The target is a HEPN domain-containing protein from Archaea.

Target sequence: MDIESCLREGFLQKIKIERDLIEKELEEAKYDGGKAKRAFEEGDFKWSIVKSYYSMFHAARAVLFSLGLKERRHFAIRVVLEDLNAKGKLESRFISDFSAALGAREDANYRYTYSQETAAYLLRAAGDFLARMKRLAKKL

Starting nanobody, with residues numbered sequentially along the chain: QVQLVESGGGLVQPRGSLRLSCAASGFKSPPLLMSWYRQAPGKEREMVSTILSNGNIMNYSDSVKGRFTISRDNAKNTVYLHMNSLKPEDTAVYYCNALDKGGWPWGQGTQVTVSS

Modelled complex:
């Protein structure tokens, strides 16, 4: 499924590009990353995984908003990131990390499956992801 | 007092090889996650590769896939980066990093220079 299909099916919508909304998403990503770190340090690996995902979600959403797009489903974020990768604007590692975080959040919430190793990886990945999404949003 | 010490950097010709080591000390158990990062002049620090305490390799950056291999020896609390087919663009300071509940220490780095 591509961006055109997501727009047609209502999984993505076009929006006005507004700088304040982009900055707000980046601030929320930083906030959730801090929550993920605190949860990890306290041994709450489930919450650390969930907050790591939402840090990455908001970071990616800032990029979508910079393109005049908004997701109506979480999977549509990956569709946009894959398009950026196909255009040579985003490294494949970040798409893999976003997909891993999404799956791990679902496993933690709905299958009660979470580990300290998964939490550690996603916490690291969320920090790197936010830094990359900031640079990408500035270039778009 | 936890500490990470990188070694094995140096000057190497293109297509050459190096092995970097990062010795971890002061940890009560092997760190959950150990990573190599690098920072080239004028560029941001980037992740090169990450390995978990169970030996699973989580990722390689696109720029090093097929050329670099990460491994670790938990008995020695040491992580390695085996670098093959080196290119001038691999010139950077290479940093070791650990992530554990007790903190996220960084090493001081080891310089790798690939001459043109």
């Amino acid at each position: 499924m591509d961006i055109e299909s997501c727009l047609r099916e209502g999984f993505l919508q076009k929006i006005k590009i507004e700088r304040d909304l982009i900055e707000k998403e980046l601030e929320e990503a930083k906030y959730d990353g801090g929550k993920a770190k605190r949860a990890f340090e306290e041994g709450d690996f489930k919450w650390s995984i969930v907050k790591s995902y939402y840090s990455m979600f908001h970071a990616a959403r800032a990029v979508l908003f910079s393109l005049g797009l908004k997701e109506r489903r979480h999977f549509a974020i990956r569709v946009v990131l894959e398009d950026l990768n196909a255009k040579g604007k985003l490294e494949s590692r970040f798409i893999s990390d976003f997909s891993a975080a999404l799956g791990a959040r679902e496993d933690a919430n709905y299958r009660y499956t979470y580990s300290q190793e998964t939490a550690a990886y996603l916490l690291r990945a969320a920090g790197d992801f936010l830094a990359r999404m900031k640079r990408l949003a500035k270039k778009l | 007092q936890v500490q990470l010490v990188e070694s094995g950097g140096g000057l190497v010709q293109p297509r050459g090889s190096l092995r970097l080591s990062c010795a971890a000390s002061g940890f009560k158990s092997p760190p959950l996650l150990m990573s190599w990062y690098r920072q080239a002049p004028g560029k941001e620090r980037e992740m090169v590769s990450t390995i978990l305490s169970n030996g699973n390799i989580m990722n390689y950056s696109d720029s090093v896939k097929g050329r670099f291999t990460i491994s670790r020896d938990n008995a020695k609390n040491t992580v390695y980066l085996h670098m093959n087919s080196l290119k001038p663009e691999d010139t950077a300071v290479y940093y070791c990093n650990a992530l554990d509940k007790g903190g996220w220490p960084w090493g001081q780095g080891t310089q790798v220079t690939v001459s043109s």

Nothing here was tested at the bench: the structures are computed, and every effect on binding is a model's prediction.

### Step 1: L99V and W104F

L99V and W104F, both in CDR3, were made together in the starting design. The pair is expected to be a stronger binder, so it became the best design so far. L99 had rested against the target's F40, A120, L123 and R124; the shorter V99 kept all of these but L123. W104 had sat against the target's K37 and L123, and F104 held both while adding F40 and E41. The smaller aromatic ring may simply have fitted better among these residues, but the two mutations came together, so neither can be given the credit.

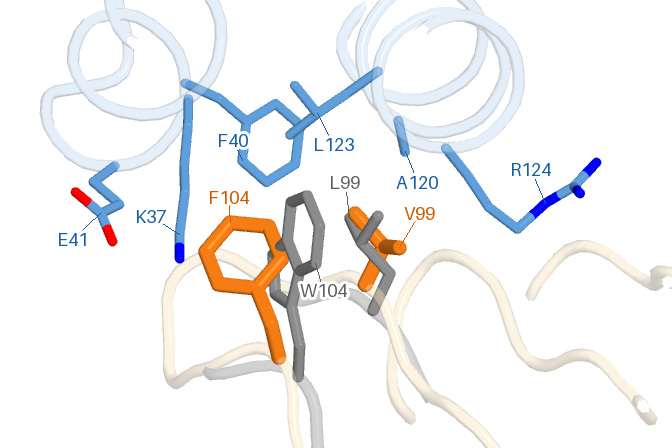
Close-up of L99V and W104F, with the old side chains in gray, the new ones in orange, and the target's K37, F40, E41, A120, L123 and R124 in blue. In every panel, a dashed line is a polar contact in that particular model; a bond that most other predictions lack is treated as absent in the text.

### Step 2: L32F

L32F changed a CDR1 leucine to phenylalanine. The variant is expected to be a weaker binder than the best design so far, which was kept. L32 had lain against the target's F40, Q116, E117 and A120. F32 held on to F40 and Q116 but lost E117 and A120, and a hydrogen bond between the binder's Y37 and the target's R124 disappeared as well. A likely reason is size: the bulkier ring did not settle into the space that leucine had filled.

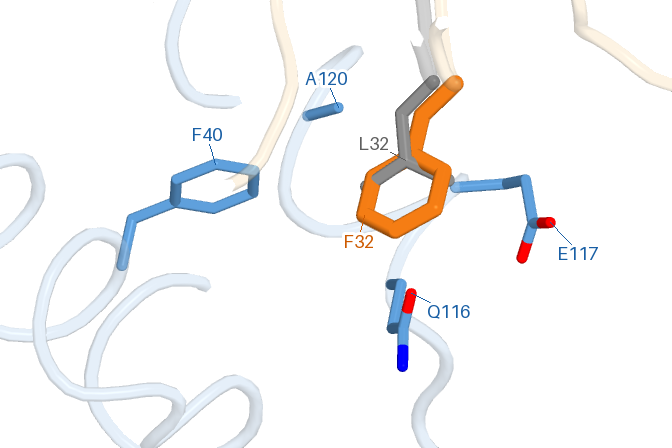
Close-up of L32F with the target's F40, Q116, E117 and A120.

### Step 3: D100N

D100N replaced a CDR3 aspartate with asparagine, which is similar in size but uncharged. It too is expected to bind more weakly, and the best design so far stayed in place. Residue 100 made only a light contact with the target's F40, both before and after. The one recorded loss was elsewhere, where the binder's F104 no longer touched the target's E41. The missing negative charge may have mattered, but the contacts do not show how.

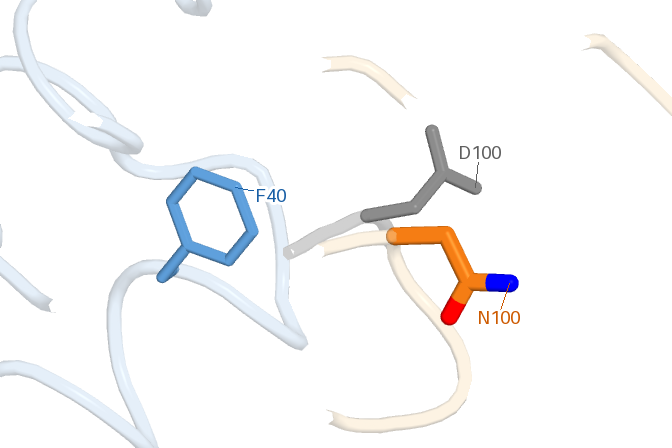
Close-up of D100N with the target's F40.

### Step 4: D100F

D100F put a large aromatic side chain at the same CDR3 position. The model again expects a weaker binder, and the mutation was not carried forward. Despite its size, F100 touched the target's F40 no more than lightly, as D100 had. Around it, the binder's L32 and L52 both lost the target's E117, and F104 lost E41. A new hydrogen bond from the binder's S53 to E117 did not make up for this in the prediction. The added nonpolar surface probably found too little of the target to cover.

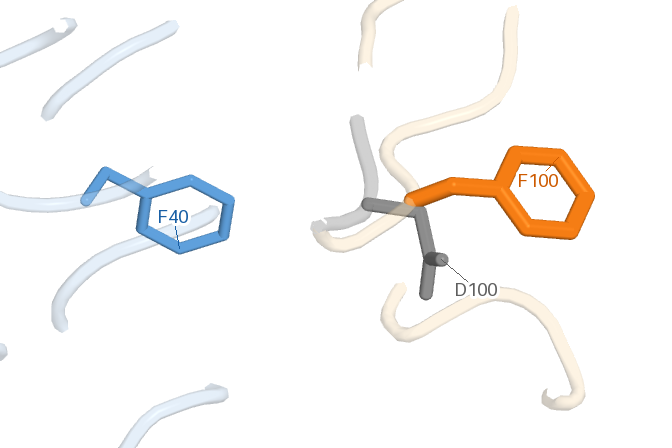
Close-up of D100F with the target's F40.

### Step 5: L33Y and V99L

L33Y in CDR1 and V99L in CDR3 were made together. The double mutant is expected to be a far weaker binder, and the best design so far was kept. In that design, L33 sat against the target's A120, Y121 and R124, and V99 against F40, A120 and R124. For the variant, the model could not settle on a reliable placement, so there are no new contacts to compare. Tyrosine brings both bulk and a polar hydroxyl to a spot where leucine had been, which may have contributed, but the pair cannot be separated.

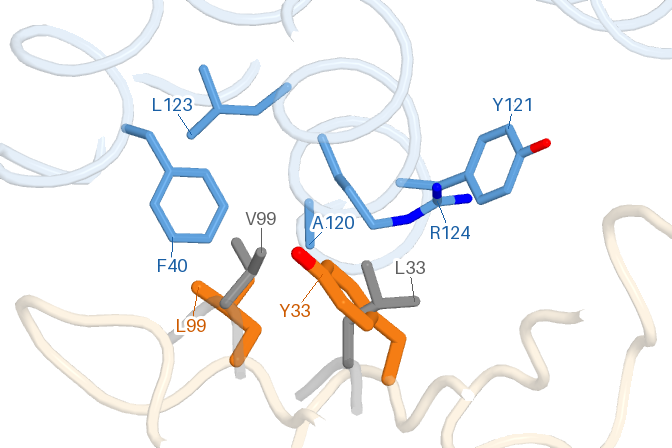
Close-up of L33Y and V99L with the target's F40, A120, Y121, L123 and R124.

### Step 6: V99E and K101R

V99E and K101R both fell in CDR3. Together they are expected to give a far weaker binder, and neither was kept. V99 had been in contact with the target's F40, A120 and R124, while K101 only grazed F40, E41, G43 and F45. Once more the model gave no trustworthy bound arrangement. A charged glutamate is a poor match for nonpolar neighbors such as F40 and A120, which may be part of the reason. K101R kept the positive charge, but its own effect remains unknown.

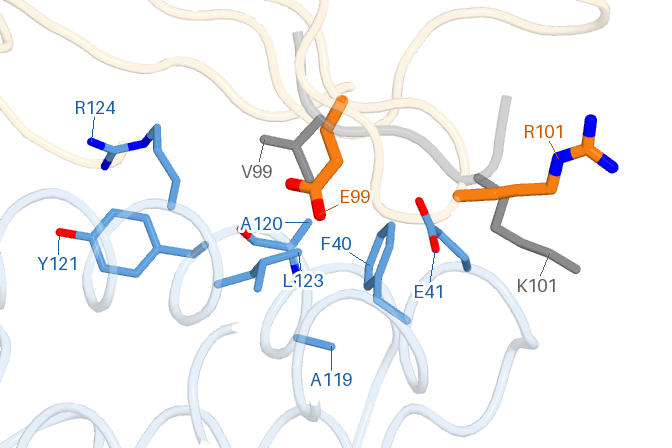
Close-up of V99E and K101R, laid onto the earlier design's pose, with the target's F40, E41, A119, A120, Y121, L123 and R124.

### Step 7: L33F and F104Y

L33F in CDR1 was combined with F104Y in CDR3. This pair, too, is expected to bind far more weakly, leaving the best design so far unchanged. Before the change, L33 touched the target's A120, Y121 and R124, and F104 touched K37, F40, E41 and L123. The variant's position on the target could not be predicted with confidence. One mutation added bulk and the other a hydroxyl group, and the result does not say which did the harm.

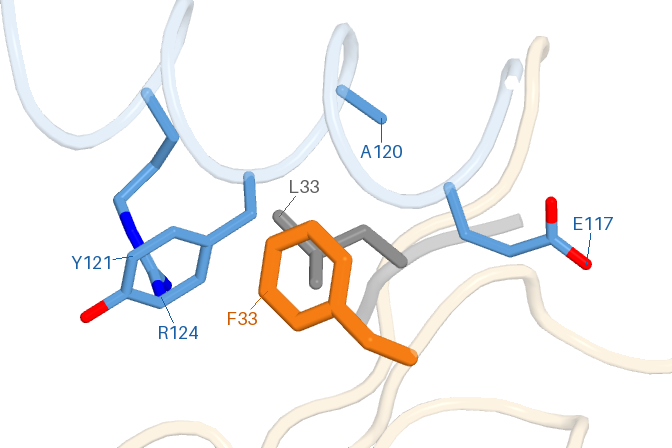
Close-up of L33F with the target's E117, A120, Y121 and R124.

### Step 8: F104N

F104N, made alone, swapped the CDR3 phenylalanine for a small polar asparagine. It is expected to be a far weaker binder and was dropped. F104 had reached the target's K37, F40, E41 and L123; N104 kept only a faint touch on K37. The binder's L32 also lost its contact with the target's E117. The inference is fairly direct: asparagine is too small and too polar to replace an aromatic ring beside F40 and L123.

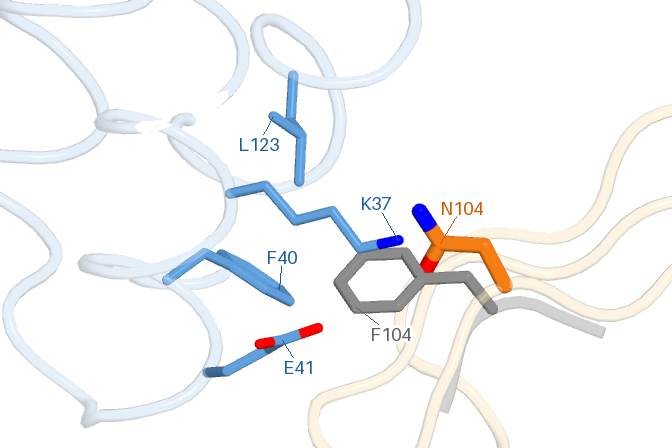
Close-up of F104N with the target's K37, F40, E41 and L123.

### Step 9: L52I

L52I exchanged one nonpolar CDR2 side chain for another of equal size but different branching. The variant is expected to be a stronger binder, and it became the best design so far. Both L52 and I52 rested against the target's E117, and no other contact was recorded as changing. The contacts therefore do not explain the gain.

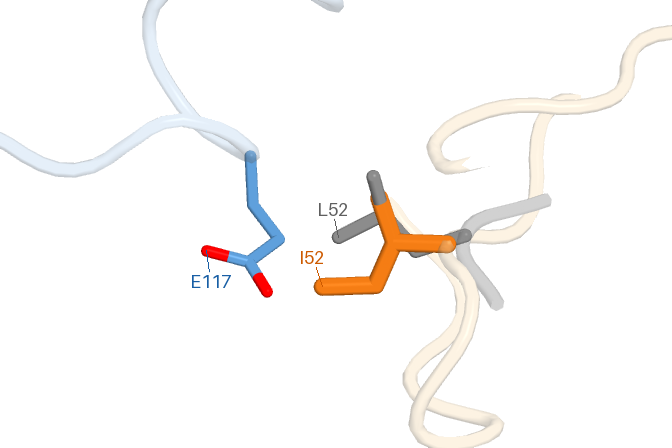
Close-up of L52I with the target's E117.

### Step 10: L32F

L32F was made again, this time in the design carrying I52. Here it is expected to be a far weaker binder, so L32 was retained. L32 had been touching the target's F40 and Q116. F32 kept Q116 and picked up E117 and A120, but lost F40, and the whole binder shifted on the target. As in step 2, the larger ring probably did not fit where leucine had sat; the contacts gained did not offset the disturbance.

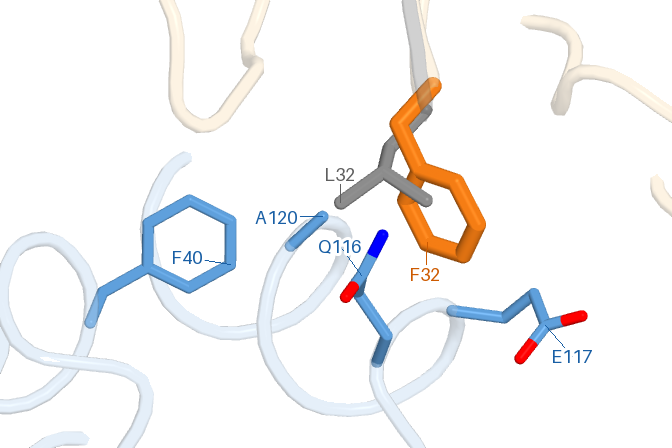
Close-up of L32F with the target's F40, Q116, E117 and A120.

### Step 11: L33I

L33I altered the branching of a CDR1 side chain without changing its size. It is expected to be a weaker binder, and the best design so far stood. I33 held the same target residues as L33, A120 and Y121. There were even additions elsewhere: the binder's L32 reached A120, and S53 formed a hydrogen bond with E117. The contacts do not account for the loss. They do show that a longer list of contacts need not mean stronger predicted binding.

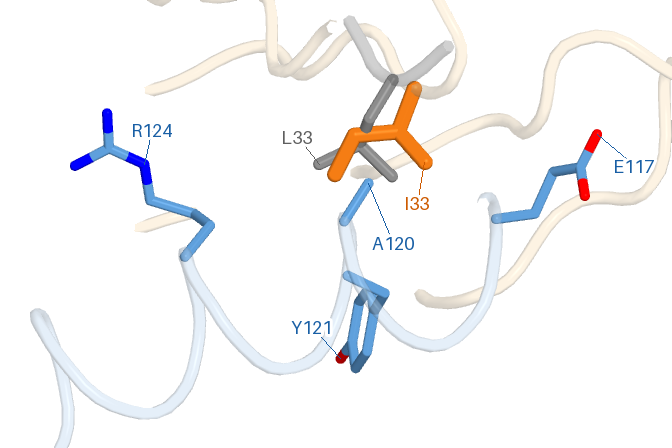
Close-up of L33I with the target's E117, A120, Y121 and R124.

### Step 12: V99F

V99F placed a large aromatic ring at a CDR3 position held by valine. The result is expected to be a far weaker binder, and V99 was kept. V99 had touched the target's F40 and A120; F99 kept F40 only. Nearby, the binder's F104 lost K37, F40 and E41. The most likely reading is crowding, with the bulk of F99 disturbing the placement of F104.

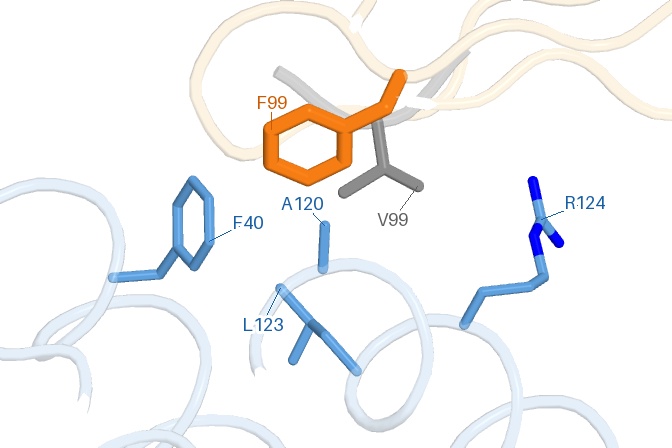
Close-up of V99F with the target's F40, A120, L123 and R124.

### Step 13: M58I and F104W

M58I in CDR2 and F104W in CDR3 were made together. The model expects a far weaker binder, and neither was carried forward. M58 had rested on the target's Y121, whereas I58 made no steady contact. W104 kept K37 and L123 but lost F40 and E41, the two residues F104 had gained in step 1. New contacts from the binder's L32 to A120 and from V99 to R124 did not compensate. Both sites lost contacts, so the blame cannot be divided.

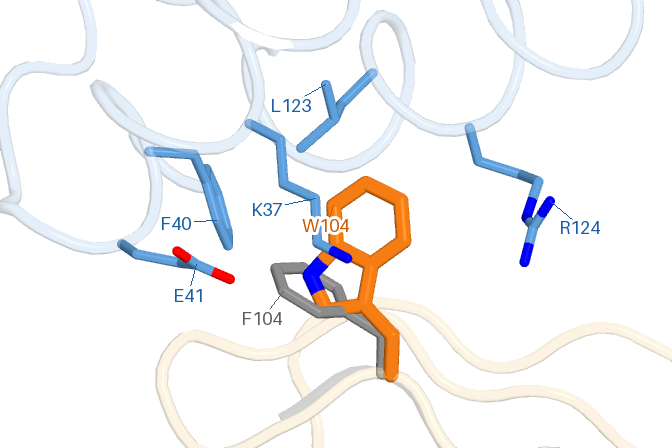
Close-up of F104W with the target's K37, F40, E41, L123 and R124.

### Step 14: V99A

V99A trimmed the CDR3 valine to a single methyl group. It is expected to be a far weaker binder, and valine stayed. V99 had been against the target's F40 and A120, but A99 only brushed A120. The binder's F104 also lost E41, while L32 gained A120. Alanine was probably too small to fill the space beside F40.

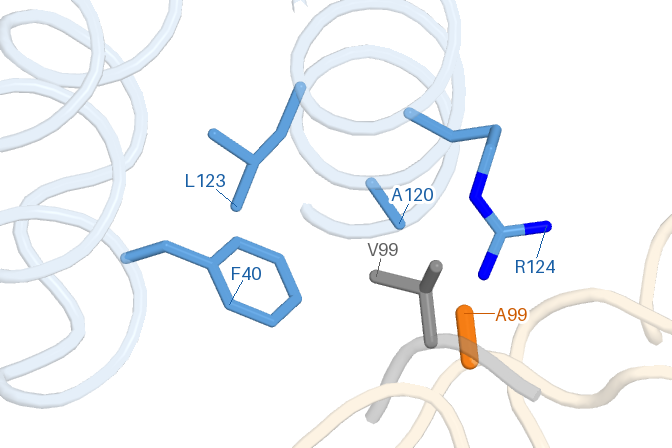
Close-up of V99A with the target's F40, A120, L123 and R124.

### Step 15: K101P

K101P replaced a long, charged CDR3 side chain with compact, nonpolar proline. The variant is expected to be a stronger binder, and it became the best design so far. K101 had only skimmed the target's F40, E41 and G43, while P101 sat firmly against F40 and F45. The binder's L32 also gained A120, and V99 gained R124. Proline's nonpolar surface probably suits the two target phenylalanines better than lysine did.

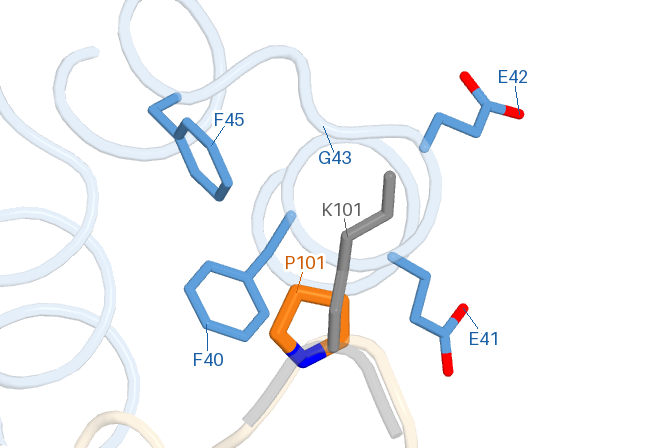
Close-up of K101P with the target's F40, E41, E42, G43 and F45.

### The final design

The design from step 15 is the overall best, carrying L52I, L99V, K101P and W104F. It is expected to be a far stronger binder than the starting nanobody.

Final sequence: QVQLVESGGGLVQPRGSLRLSCAASGFKSPPLLMSWYRQAPGKEREMVSTIISNGNIMNYSDSVKGRFTISRDNAKNTVYLHMNSLKPEDTAVYYCNAVDPGGFPWGQGTQVTVSS

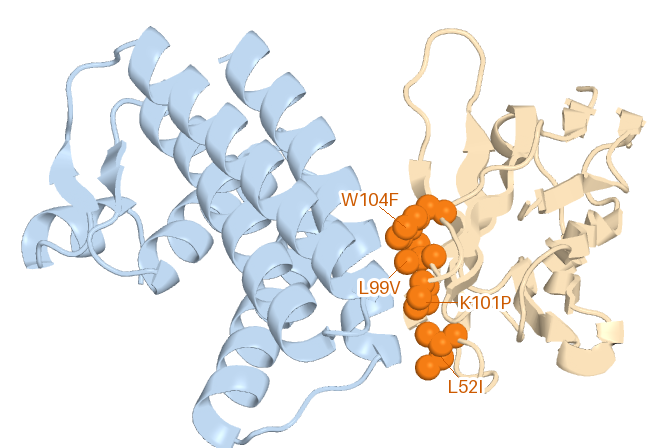
The whole final complex, with the target in pale blue, the binder in pale orange, and the side chains that differ from the start as orange spheres.

### What this target wants from a binder

The predictions favor a nonpolar CDR3 surface against the target's F40, A120 and L123, with each side chain closely matched in size. At position 99 they favor valine: alanine and phenylalanine each failed alone, one probably too small and the other too large. Leucine and glutamate were tried against valine only alongside other mutations. At 104 they favor phenylalanine. Asparagine failed alone, while the cases against tryptophan and tyrosine rest on paired mutations. At 101, nonpolar proline beside F40 and F45 is preferred to lysine.

In CDR1, leucine is favored at both 32 and 33. Phenylalanine at 32 was predicted to be worse twice, and isoleucine at 33 was worse alone. In CDR2, isoleucine at 52 is preferred to leucine, for reasons the contacts do not reveal. M58 touches Y121 and is best left alone, though its replacement was never tested singly. D100 is also worth keeping, since neither an uncharged mimic nor a large ring improved on it.

The framework supplies polar partners: the binder's Y37 hydrogen-bonds to the target's R124 and D128, and its acidic E44 lies against the basic R135. Neither was varied, so their importance is inferred from contacts alone.

The predictions advise against oversized rings at 32 and 99, and against small polar side chains at 104.